The target is the dinitrogenase iron-molybdenum cofactor biosynthesis domain-containing protein from Methanomassiliicoccales.

Target sequence: MEADKPRMTLDGYYHWISVNGERYEMDVIIHRDGSVTERFEELSIPYKYGFHIPLSEAELDFLKQEKPKKVIIGCGYKGMMDLTLGAKEFMKSFDYVAKTTQDAIQIINEGKEQDFVAIMHVKC

Starting antibody Fv, numbered sequentially along each chain: VH: QVQLVESGGVVVQPGGSLRLSCAASGFTLDGGSMHWVRQAPGKGLEWVSLIVLLVDATHYSDSVKGRFTISRDNSKNSLYLQMNSLRTEDTALYYCAKTPPYSPSGGGFHAWGQGTLVTVSS VL: QSVLTQPPSASGTPGQRVTISCSGSSANIGYASVNWYQHLPGTAPKLLIYSNNKRPSGVPDRFSGSKSGTSASLAISGLQSEDEADYYCAAWDEDGNLVFGGGTKLTVL

Structure prediction before any mutation:
């Protein structure tokens, strides 16, 4: 399809993620074009349970515009970020995987699909 | 409606192995976390292990790490605890417990089973 | 020794208010929410309080919880004989482990 897709190399550990050598100490979106921005976490605050903020459908609308072939969700290094029921329903329209953040990093580094958006939680 | 039923507790010798089961009904194993919690005779509740259902992440207390393995089988709607290298200190009533969906750590255990008794004795 | 410290026992008479303390550290109660469980031996434990001070459906409002710094408290007002039970606090720690208090046996005199 595209001859000049960006090559991604990720690394990370609890509290951070590195994307092509640039370190981020907060949750990020890796966009379809390879750019990195902060996660829209504030939109999910109304869905908070105790001290954890899930991934809610309120922060997923941007996926309708980007239309990636695959969505990769890093659910934290301990897997503690869940998806709300509304987020799971929203994601039925997409080919997606939810993994621990370390496993999501490994999937991206293996590079089998390059047309993706990733949402990466960098804490528990 | 929501129900958890443990089974498999028996008398076993030190060094032995045992697998506990927890059958779930009234919900699917697709969000939140499930746990094993035990209570030794005359003692309080002790957390043993968890699995985060969305991603299969597992965690263990230091007292069981390396000896116990938590797992699940979605086709049987069941949680398991494989216990190896059992010690007399592992004698306890073992409960399975569940957090709400999408809350692996924040919502407390809204559902509990009645427990299954494991006795480790020579 | 339990990671979270509770008094081993408490008592009161019907109609009184009783509090049960739970002392932890910055790594658990200071980090995360506190839950409380009621346990009648021979039955399953029951969630009384989650997220520090919230009651699940079906828990009477005479049960209340609070948290300050690294400590938490369960209060039971209008004490009734059926409140005689064991009570446990619990919290997550920074390592993703759940820790329980040692439990408090409440006697209703």
């Amino acid at each position: 399809m595209e001859a000049d897709k960006p090559r991604m190399t990720l690394d990370g550990y609890y509290h951070w993620i590195s994307v092509n050598g640039e370190r981020y100490e907060m949750d990020v979106i890796i966009h379809r074009d390879g750019s990195v921005t902060e996660r829209f976490e504030e939109l999910s605050i109304p869905y908070k349970y105790g001290f954890h903020i899930p991934l809610s459908e309120a922060e997923l609308d941007f996926l309708k515009q980007e239309k990636p072939k695959k969505v990769i969700i890093g659910c934290g290094y301990k897997g503690m970020m869940d998806l709300t029921l509304g987020a799971k329903e929203f994601m039925k329209s997409f080919d997606y995987v939810a993994k621990t953040t370390q496993d999501a990093i490994q999937i991206i580094n293996e590079g089998k699909e390059q047309d993706f958006v990733a949402i990466m939680h960098v804490k528990c | 409606q929501v129900q958890l039923v443990e089974s498999g507790g028996v008398v076993v010798q030190p060094g032995g192995s045992l697998r506990l089961s927890c059958a779930a009904s009234g919900f699917t194993l697709d969000g939140g976390s499930m746990h094993w919690v035990r209570q030794a005779p005359g003692k309080g509740l002790e957390w043993v292990s968890l699995i985060v259902l969305l991603v299969d992440a597992t965690h263990y207390s230091d007292s069981v790490k390396g000896r116990f393995t938590i797992s699940r089988d979605n086709s049987k709607n069941s949680l398991y605890l494989q216990m190896n290298s059992l010690r007399t200190e592992d004698t306890a009533l073992y409960y399975c417990a569940k957090t709400p969906p999408y809350s692996p750590s924040g919502g407390g255990f809204h559902a509990w089973g009645q427990g299954t008794l494991v006795t480790v004795s020579s | 020794q339990s990671v979270l410290t509770q008094p081993p026992s408490a008592s009161g008479t019907p109609g009184q208010r009783v509090t049960i303390s739970c002392s932890g550290s910055s790594a658990n109660i200071g980090y995360a929410s506190v839950n409380w469980y009621q346990h009648l031996p021979g039955t399953a434990p029951k969630l009384l309080i989650y997220s520090n001070n919230k009651r699940p459906s079906g828990v009477p409002d005479r049960f209340s919880g609070s948290k300050s710094g690294t400590s938490a408290s369960l209060a039971i007002s209008g004490l009734q004989s059926e409140d005689e039970a064991d009570y446990y606090c619990a919290a997550w720690d920074e390592d993703g482990n759940l820790v329980f208090g040692g439990g408090t046996k409440l006697t209703v005199l």

All structures and binding effects here are computed predictions, and none has been measured.

The first mutant carries light-chain p.Trp92Phe, replacing a CDR-L3 tryptophan that rests against target Phe51 and Met80. It ranks better than the starting design and becomes the current lead. The smaller ring only grazes Phe51, so the contacts do not explain the gain.

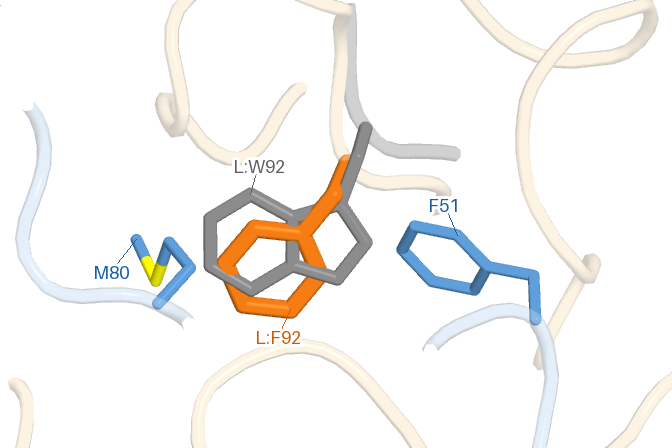
Light-chain p.Trp92Phe beside target Phe51 and Met80, with the old side chain gray, the new one orange and target residues blue. The close-ups each come from a single predicted structure, whose polar contacts are dashed; some don't hold up in repeat predictions, and the text doesn't count them.

Heavy-chain p.Ala57Thr and p.Pro104Arg come next. Ala57 brushes target Lys78, Gly79 and Thr100, while Pro104 in CDR-H3 lies against target Met80 and Asp82. The mutant ranks far lower and has no reliable bound model. A long, charged arginine may fit poorly where a compact proline sat, though the threonine could also contribute.

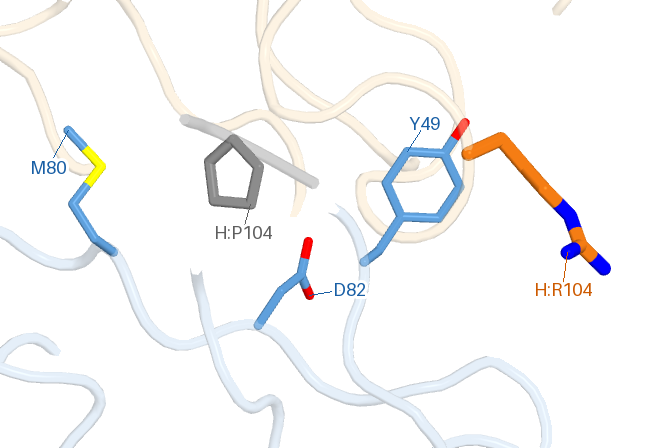
Heavy-chain p.Pro104Arg, overlaid on the earlier design's pose, with target Tyr49, Met80 and Asp82.

Heavy-chain p.Leu54Asp and p.Ser103Asp are combined with light-chain p.Ser51Gln. Leu54 contacts target Asp82 and Ala98, Ser103 contacts target Tyr49, and Ser51 skims target Gly50. Predicted affinity falls sharply. Asp54 forms a salt bridge with target Lys88, Asp103 stays on Tyr49 and Gln51 meets Gly50. However, heavy-chain Leu50 and Val52 leave target Met80, and heavy-chain Asp30 loses its backbone hydrogen bond to Lys88. The salt bridge may be poor compensation for the lost nonpolar packing.

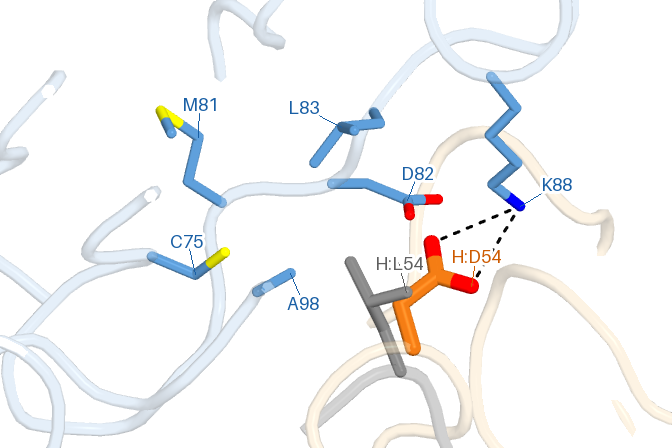
Heavy-chain p.Leu54Asp with target Asp82, Lys88 and Ala98.

Heavy-chain p.Gly32Tyr alters a CDR-H1 glycine whose backbone hydrogen-bonds to target Asp82. This mutant underperforms badly in silico, and no dependable pose emerges. The close backbone approach probably leaves little room for a ring.

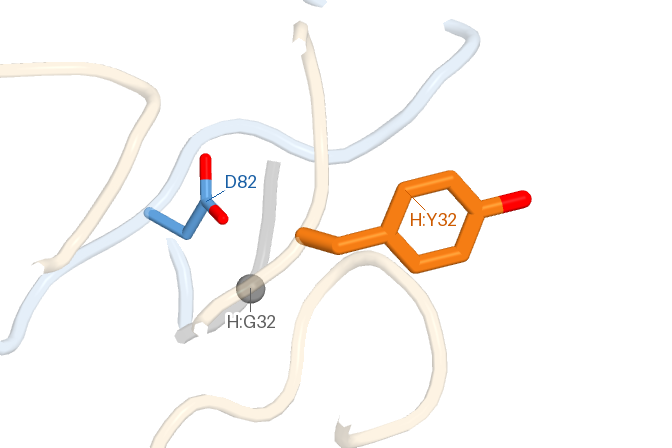
Heavy-chain p.Gly32Tyr, overlaid on the earlier design's pose, with target Asp82.

Heavy-chain p.Ser103Asp returns, now with light-chain p.Tyr31Phe and p.Asn97Phe. Ser103 leans on target Tyr49 and Tyr31 on target Phe51, while Asn97 has no consistent partner. The mutant ranks higher, and all three substitutions enter the current lead. Asp103 keeps Tyr49 and adds a hydrogen bond to the target Gly50 backbone, Phe31 touches target Cys124 as well as Phe51, and Phe97 makes no lasting contact. Heavy-chain His110 also hydrogen-bonds to Tyr49. A firmer hold on this target loop may explain the gain, but no substitution can be credited alone.

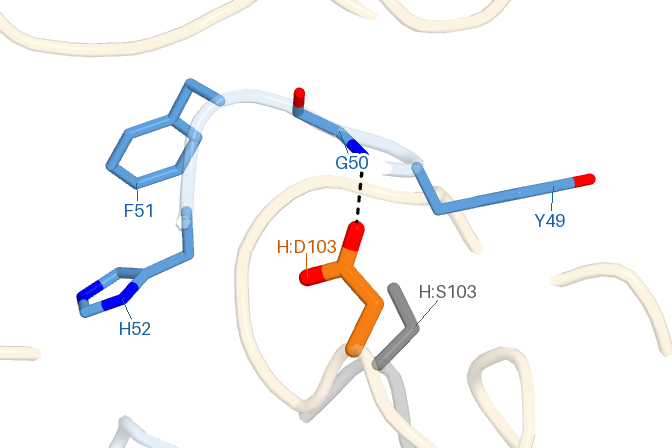
Heavy-chain p.Ser103Asp with target Tyr49, Gly50, Phe51 and His52.

Light-chain p.Phe31Asp replaces the CDR-L1 ring lying against target Phe51 and Cys124. It is predicted to be harmful. Asp31 hardly reaches Phe51, heavy-chain Ser105 loses that residue too, and heavy-chain His110 and light-chain Tyr50 release target Tyr49. A short carboxylate is presumably a poor substitute for ring-against-ring packing.

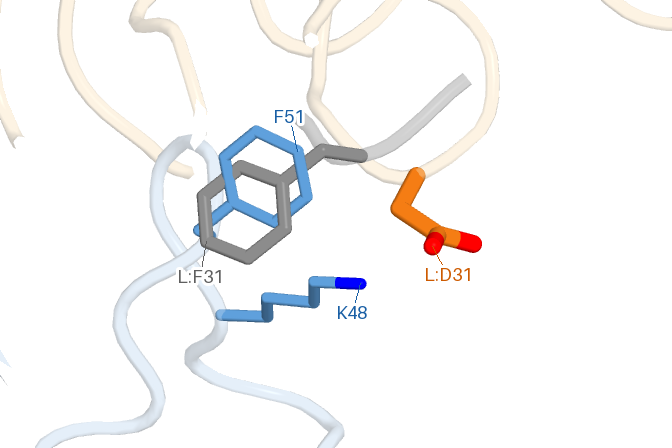
Light-chain p.Phe31Asp with target Lys48 and Phe51, the old binder overlaid on the new pose.

Another mutant joins heavy-chain p.Pro100Leu and p.Tyr102His with light-chain p.Phe31Ala. Pro100 touches target Tyr49, Tyr102 spans target Tyr49, Pro54, Asp82 and Thr84, and Phe31 covers target Phe51 and Cys124. It ranks worse than the current lead. Leu100 finds no stable partner and Ala31 only grazes Phe51, while His102 contacts target Thr84 and Leu85 and hydrogen-bonds to the target Leu83 backbone. Light-chain Asp95 gains a salt bridge to target Lys78, but heavy-chain Val52 and Pro104 leave target Met80. Reduced packing on Phe51 and Met80 is a plausible cause.

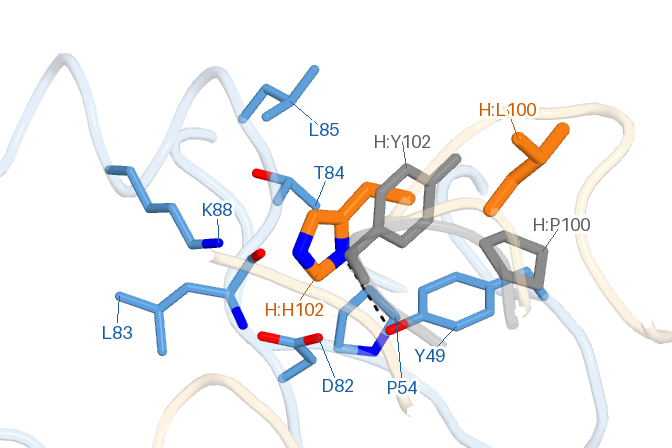
Heavy-chain p.Tyr102His and p.Pro100Leu with target Tyr49, Pro54, Asp82, Leu83, Thr84 and Leu85.

Heavy-chain p.Pro100Phe and p.Asp103Tyr are tested with light-chain p.Asp95Tyr. Pro100 and Asp103 both contact target Tyr49, Asp103 also bonds to the target Gly50 backbone, and Asp95 lightly touches target Lys78. Predicted affinity drops steeply, and the complex cannot be modelled with confidence. The added rings may crowd the interface or reshape CDR-H3.

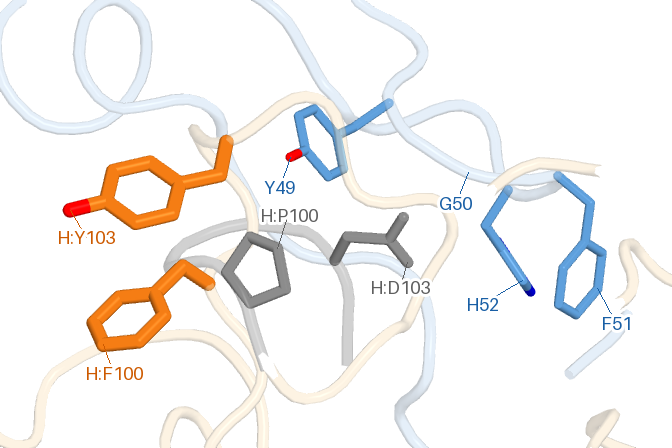
Heavy-chain p.Asp103Tyr and p.Pro100Phe, overlaid on the earlier design's pose, with target Tyr49, Gly50, Phe51 and His52.

Heavy-chain p.Leu54Val is paired with heavy-chain p.Gly106Asp. Leu54 in CDR-H2 sits against target Asp82 and Ala98, and Gly106 skims target Gly50 and Phe51. The pair ranks much worse. Val54 keeps Asp82 but loses Ala98. Asp106 presses on Gly50 and Phe51 and hydrogen-bonds to the backbone of target Phe51 and His52, yet heavy-chain Asp103 loses its Gly50 bond and heavy-chain Ser105 leaves target Phe51 and Met80. The new aspartate may displace its neighbors, and valine, like the earlier aspartate at 54, may lack leucine's nonpolar reach.

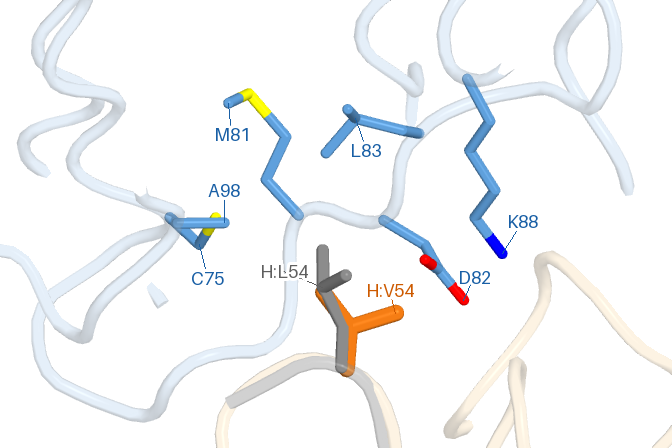
Heavy-chain p.Leu54Val with target Asp82, Leu83 and Ala98.

Light-chain p.Ser51Arg changes a CDR-L2 serine in slight contact with target Tyr49 and Gly50. The substitution is predicted to be very harmful. Arg51 settles against Tyr49, while heavy-chain His110 and light-chain Tyr50 lose that residue and heavy-chain Ser105 loses target Phe51. Together with the earlier glutamine mutant, this suggests that long side chains fit poorly here.

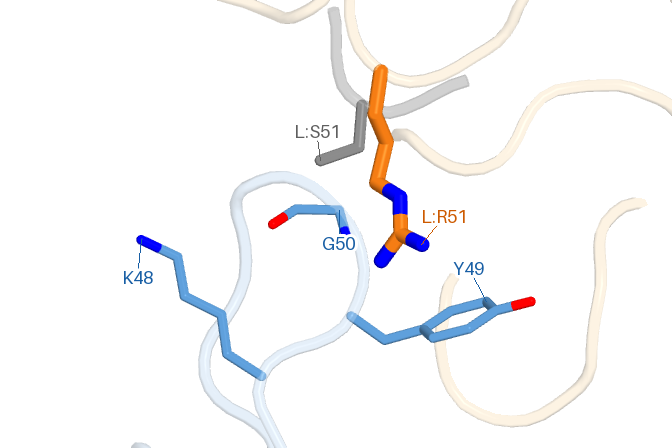
Light-chain p.Ser51Arg with target Lys48, Tyr49 and Gly50.

Heavy-chain p.Gly106Ile acts alone on the CDR-H3 glycine that brushes target Gly50 and Phe51. The mutant ranks lower. Ile106 makes no persistent contact. Light-chain Ser33 picks up Gly50, but heavy-chain Asp103, Pro104 and Ser105 lose their respective links to target Gly50, Met80 and Phe51. Since the aspartate mutant also disturbs these neighbors' end of the loop, its shape may depend on glycine.

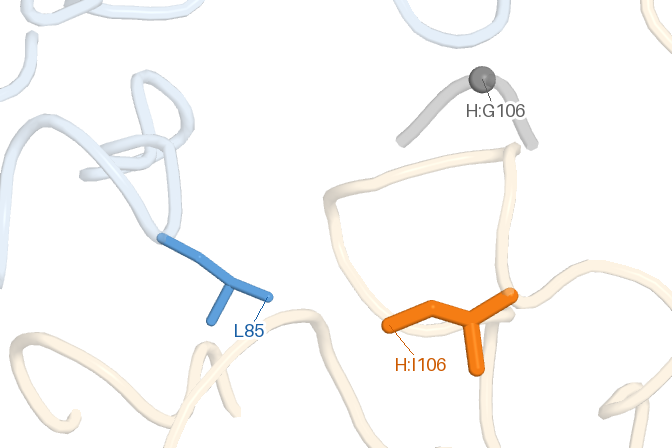
Heavy-chain p.Gly106Ile with target Leu85, the old binder overlaid on the new pose.

Heavy-chain p.Gly32His and p.Ser105Asn follow. The Gly32 backbone bonds to target Asp82, and Ser105 rests on target Phe51 and Met80. Predicted affinity falls. His32 contacts Met80 and hydrogen-bonds to its backbone, and Asn105 bonds to target His52. Meanwhile heavy-chain Asp30 loses target Lys88, heavy-chain Pro104 loses Met80, and the Asp82 bond at position 32 is gone. As with tyrosine, a ring at 32 may disturb the close fit of CDR-H1, though the asparagine's share is unknown.

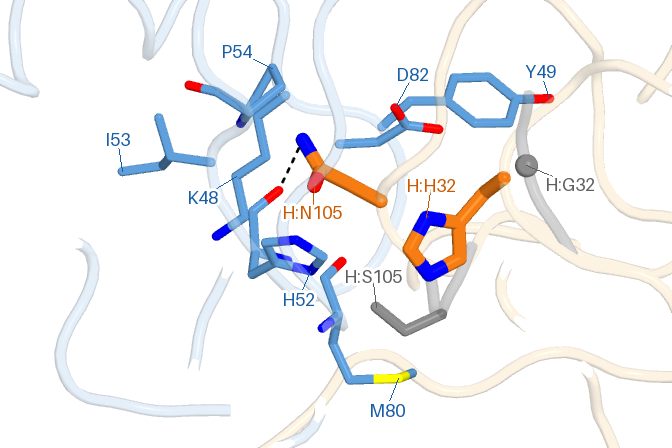
Heavy-chain p.Ser105Asn and p.Gly32His with target His52, Met80 and Asp82, the old binder overlaid on the new pose.

Heavy-chain p.Asp30Gln accompanies light-chain p.Ala32Leu. Asp30 makes a backbone hydrogen bond to target Lys88, and Ala32 touches target Phe51. The combination underperforms in silico. Both new residues keep those contacts, but light-chain Phe31 and Phe92 and heavy-chain Ser105 all come off Phe51. The larger leucine may push them away, and losing a negative charge near Lys88 could add to the cost.

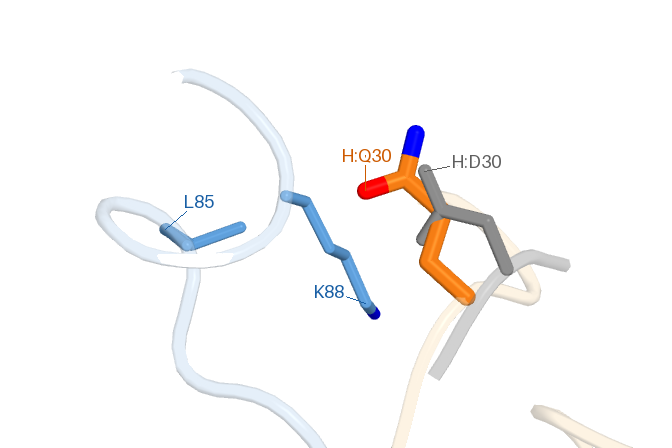
Heavy-chain p.Asp30Gln with target Leu85 and Lys88.

Heavy-chain p.His59Gln replaces a CDR-H2 histidine that lies along target Lys78 and hydrogen-bonds to its backbone. It is predicted to be harmless, ranking about level with the current lead, which stays in place. Gln59 only brushes Lys78, and light-chain Phe92 slips off target Phe51. The histidine's bond therefore seems dispensable.

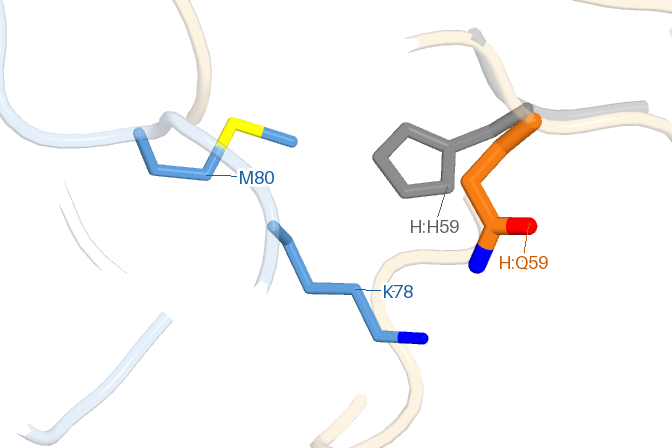
Heavy-chain p.His59Gln with target Lys78 and Met80.

Heavy-chain p.Tyr102Gln, p.Asp103Leu and p.Ser105Ala alter CDR-H3 together. Tyr102 covers target Tyr49, Pro54, Asp82 and Thr84, Asp103 holds target Tyr49 and Gly50, and Ser105 touches target Phe51 and Met80. This mutant ranks worse. Gln102 keeps Thr84 and makes a backbone bond to Asp82, Leu103 retains only Tyr49, and Ala105 keeps Met80 with a backbone bond to target His52. Heavy-chain Pro100 and His110 lose Tyr49. Giving up the broad tyrosine ring and the aspartate's hydrogen bond probably outweighs the new bonds.

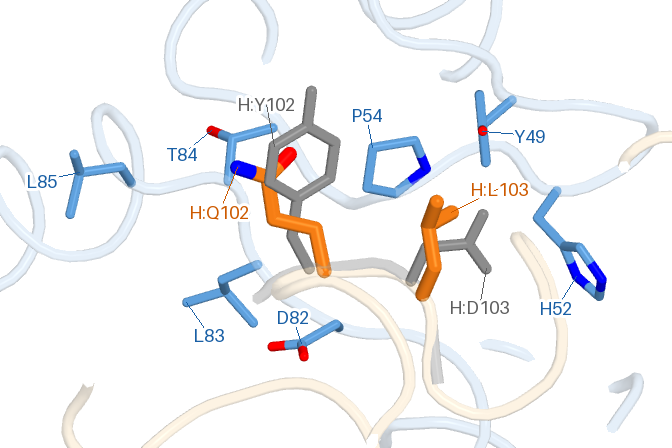
Heavy-chain p.Tyr102Gln and p.Asp103Leu with target Tyr49, Pro54, Asp82 and Thr84.

Heavy-chain p.Asp103Ser and p.Gly107Leu are made with light-chain p.Phe31Tyr, restoring the starting residues at 103 and 31. Asp103 engages target Tyr49 and Gly50, Gly107 skims the same pair, and Phe31 contacts target Phe51 and Cys124. The set is predicted to be harmful. Ser103 merely grazes target Asp82, Tyr31 keeps only Phe51, and Leu107 lands on Tyr49 as heavy-chain His110 and light-chain Tyr50 leave it. The result fits a preference for Asp103 and Phe31, but crowding by leucine could equally explain it.

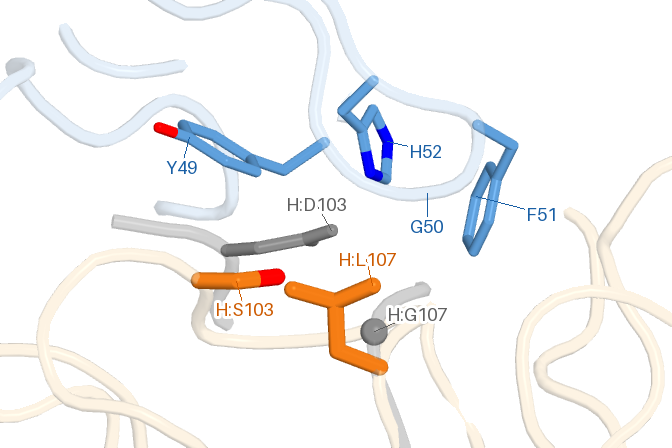
Heavy-chain p.Asp103Ser and p.Gly107Leu with target Tyr49, Gly50, Phe51 and His52.

Heavy-chain p.Gly31Ser is paired with light-chain p.Glu94Pro. Gly31 lightly touches target Asp82 and Lys88, and Glu94 does the same with target Tyr14 and Cys124. Predicted affinity rises, and this mutant becomes the current lead. Ser31 hydrogen-bonds to Asp82, and the Pro94 backbone bonds to target Lys78. Heavy-chain Tyr102 gains hydrogen bonds with Asp82 and the target Leu85 backbone, and light-chain Phe92 takes over Cys124 from light-chain Phe31. The small hydroxyl and a stiffer CDR-L3 may both help, though their effects are not separated.

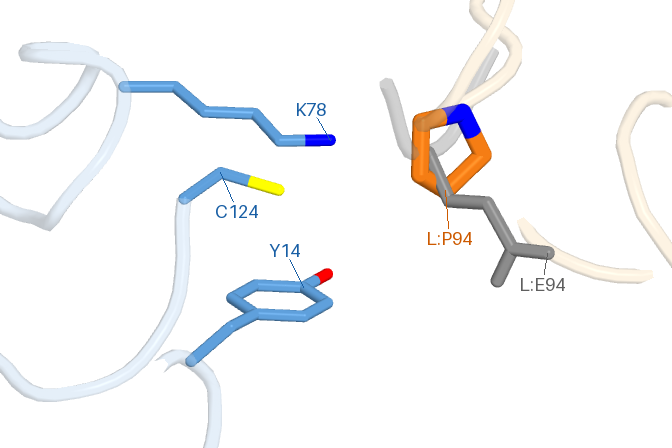
Light-chain p.Glu94Pro with target Tyr14, Lys78 and Cys124.

This last mutant is the best overall, ranking far above the start with a confidently modelled interface. It carries heavy-chain p.Gly31Ser and p.Ser103Asp and light-chain p.Tyr31Phe, p.Trp92Phe, p.Glu94Pro and p.Asn97Phe.

Final sequence: VH: QVQLVESGGVVVQPGGSLRLSCAASGFTLDSGSMHWVRQAPGKGLEWVSLIVLLVDATHYSDSVKGRFTISRDNSKNSLYLQMNSLRTEDTALYYCAKTPPYDPSGGGFHAWGQGTLVTVSS VL: QSVLTQPPSASGTPGQRVTISCSGSSANIGFASVNWYQHLPGTAPKLLIYSNNKRPSGVPDRFSGSKSGTSASLAISGLQSEDEADYYCAAFDPDGFLVFGGGTKLTVL

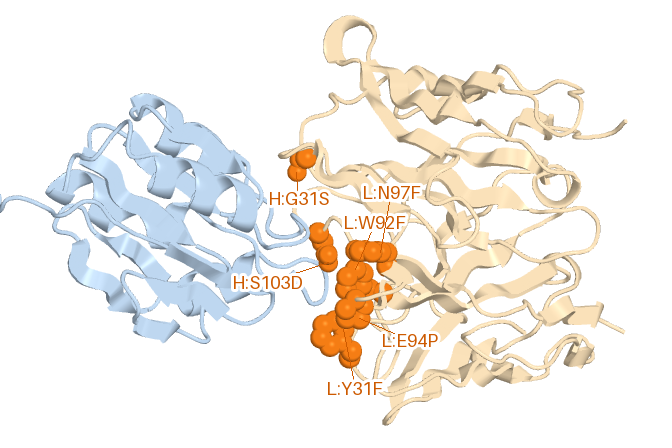
The whole final complex, with the target pale blue, the binder pale orange and side chains that differ from the start as orange spheres.

The predictions favor nonpolar packing around two target loop residues, Phe51 and Met80. Light-chain Phe31, Ala32 and Phe92 surround Phe51, with phenylalanine preferred to aspartate at 31 and to tryptophan at 92. Met80 is covered by heavy-chain Leu50, Val52, Pro104 and Ser105 and, in the final model, light-chain Phe97. Heavy-chain Leu54 and Val55 extend the packing to target Ala98, and the ring of heavy-chain Tyr102 spans target Pro54 and Leu83 through Leu85.

Short polar groups and backbone atoms appear best suited to the hydrogen bonds: heavy-chain Ser31 and Gly32 with target Asp82, heavy-chain Asp30 with target Lys88, heavy-chain Asp103 with target Gly50, and light-chain Pro94 with target Lys78. Heavy-chain 59 tolerates glutamine.

The predictions disfavor bulk at heavy-chain Gly32 and Gly106 and light-chain Ser51. With less certainty, since these changes come only in combinations, they also disfavor replacing heavy-chain Leu54, Pro100, Tyr102 or Pro104. A new salt bridge or hydrogen bond does not appear to pay when it comes at the cost of packing on target Phe51 or Met80.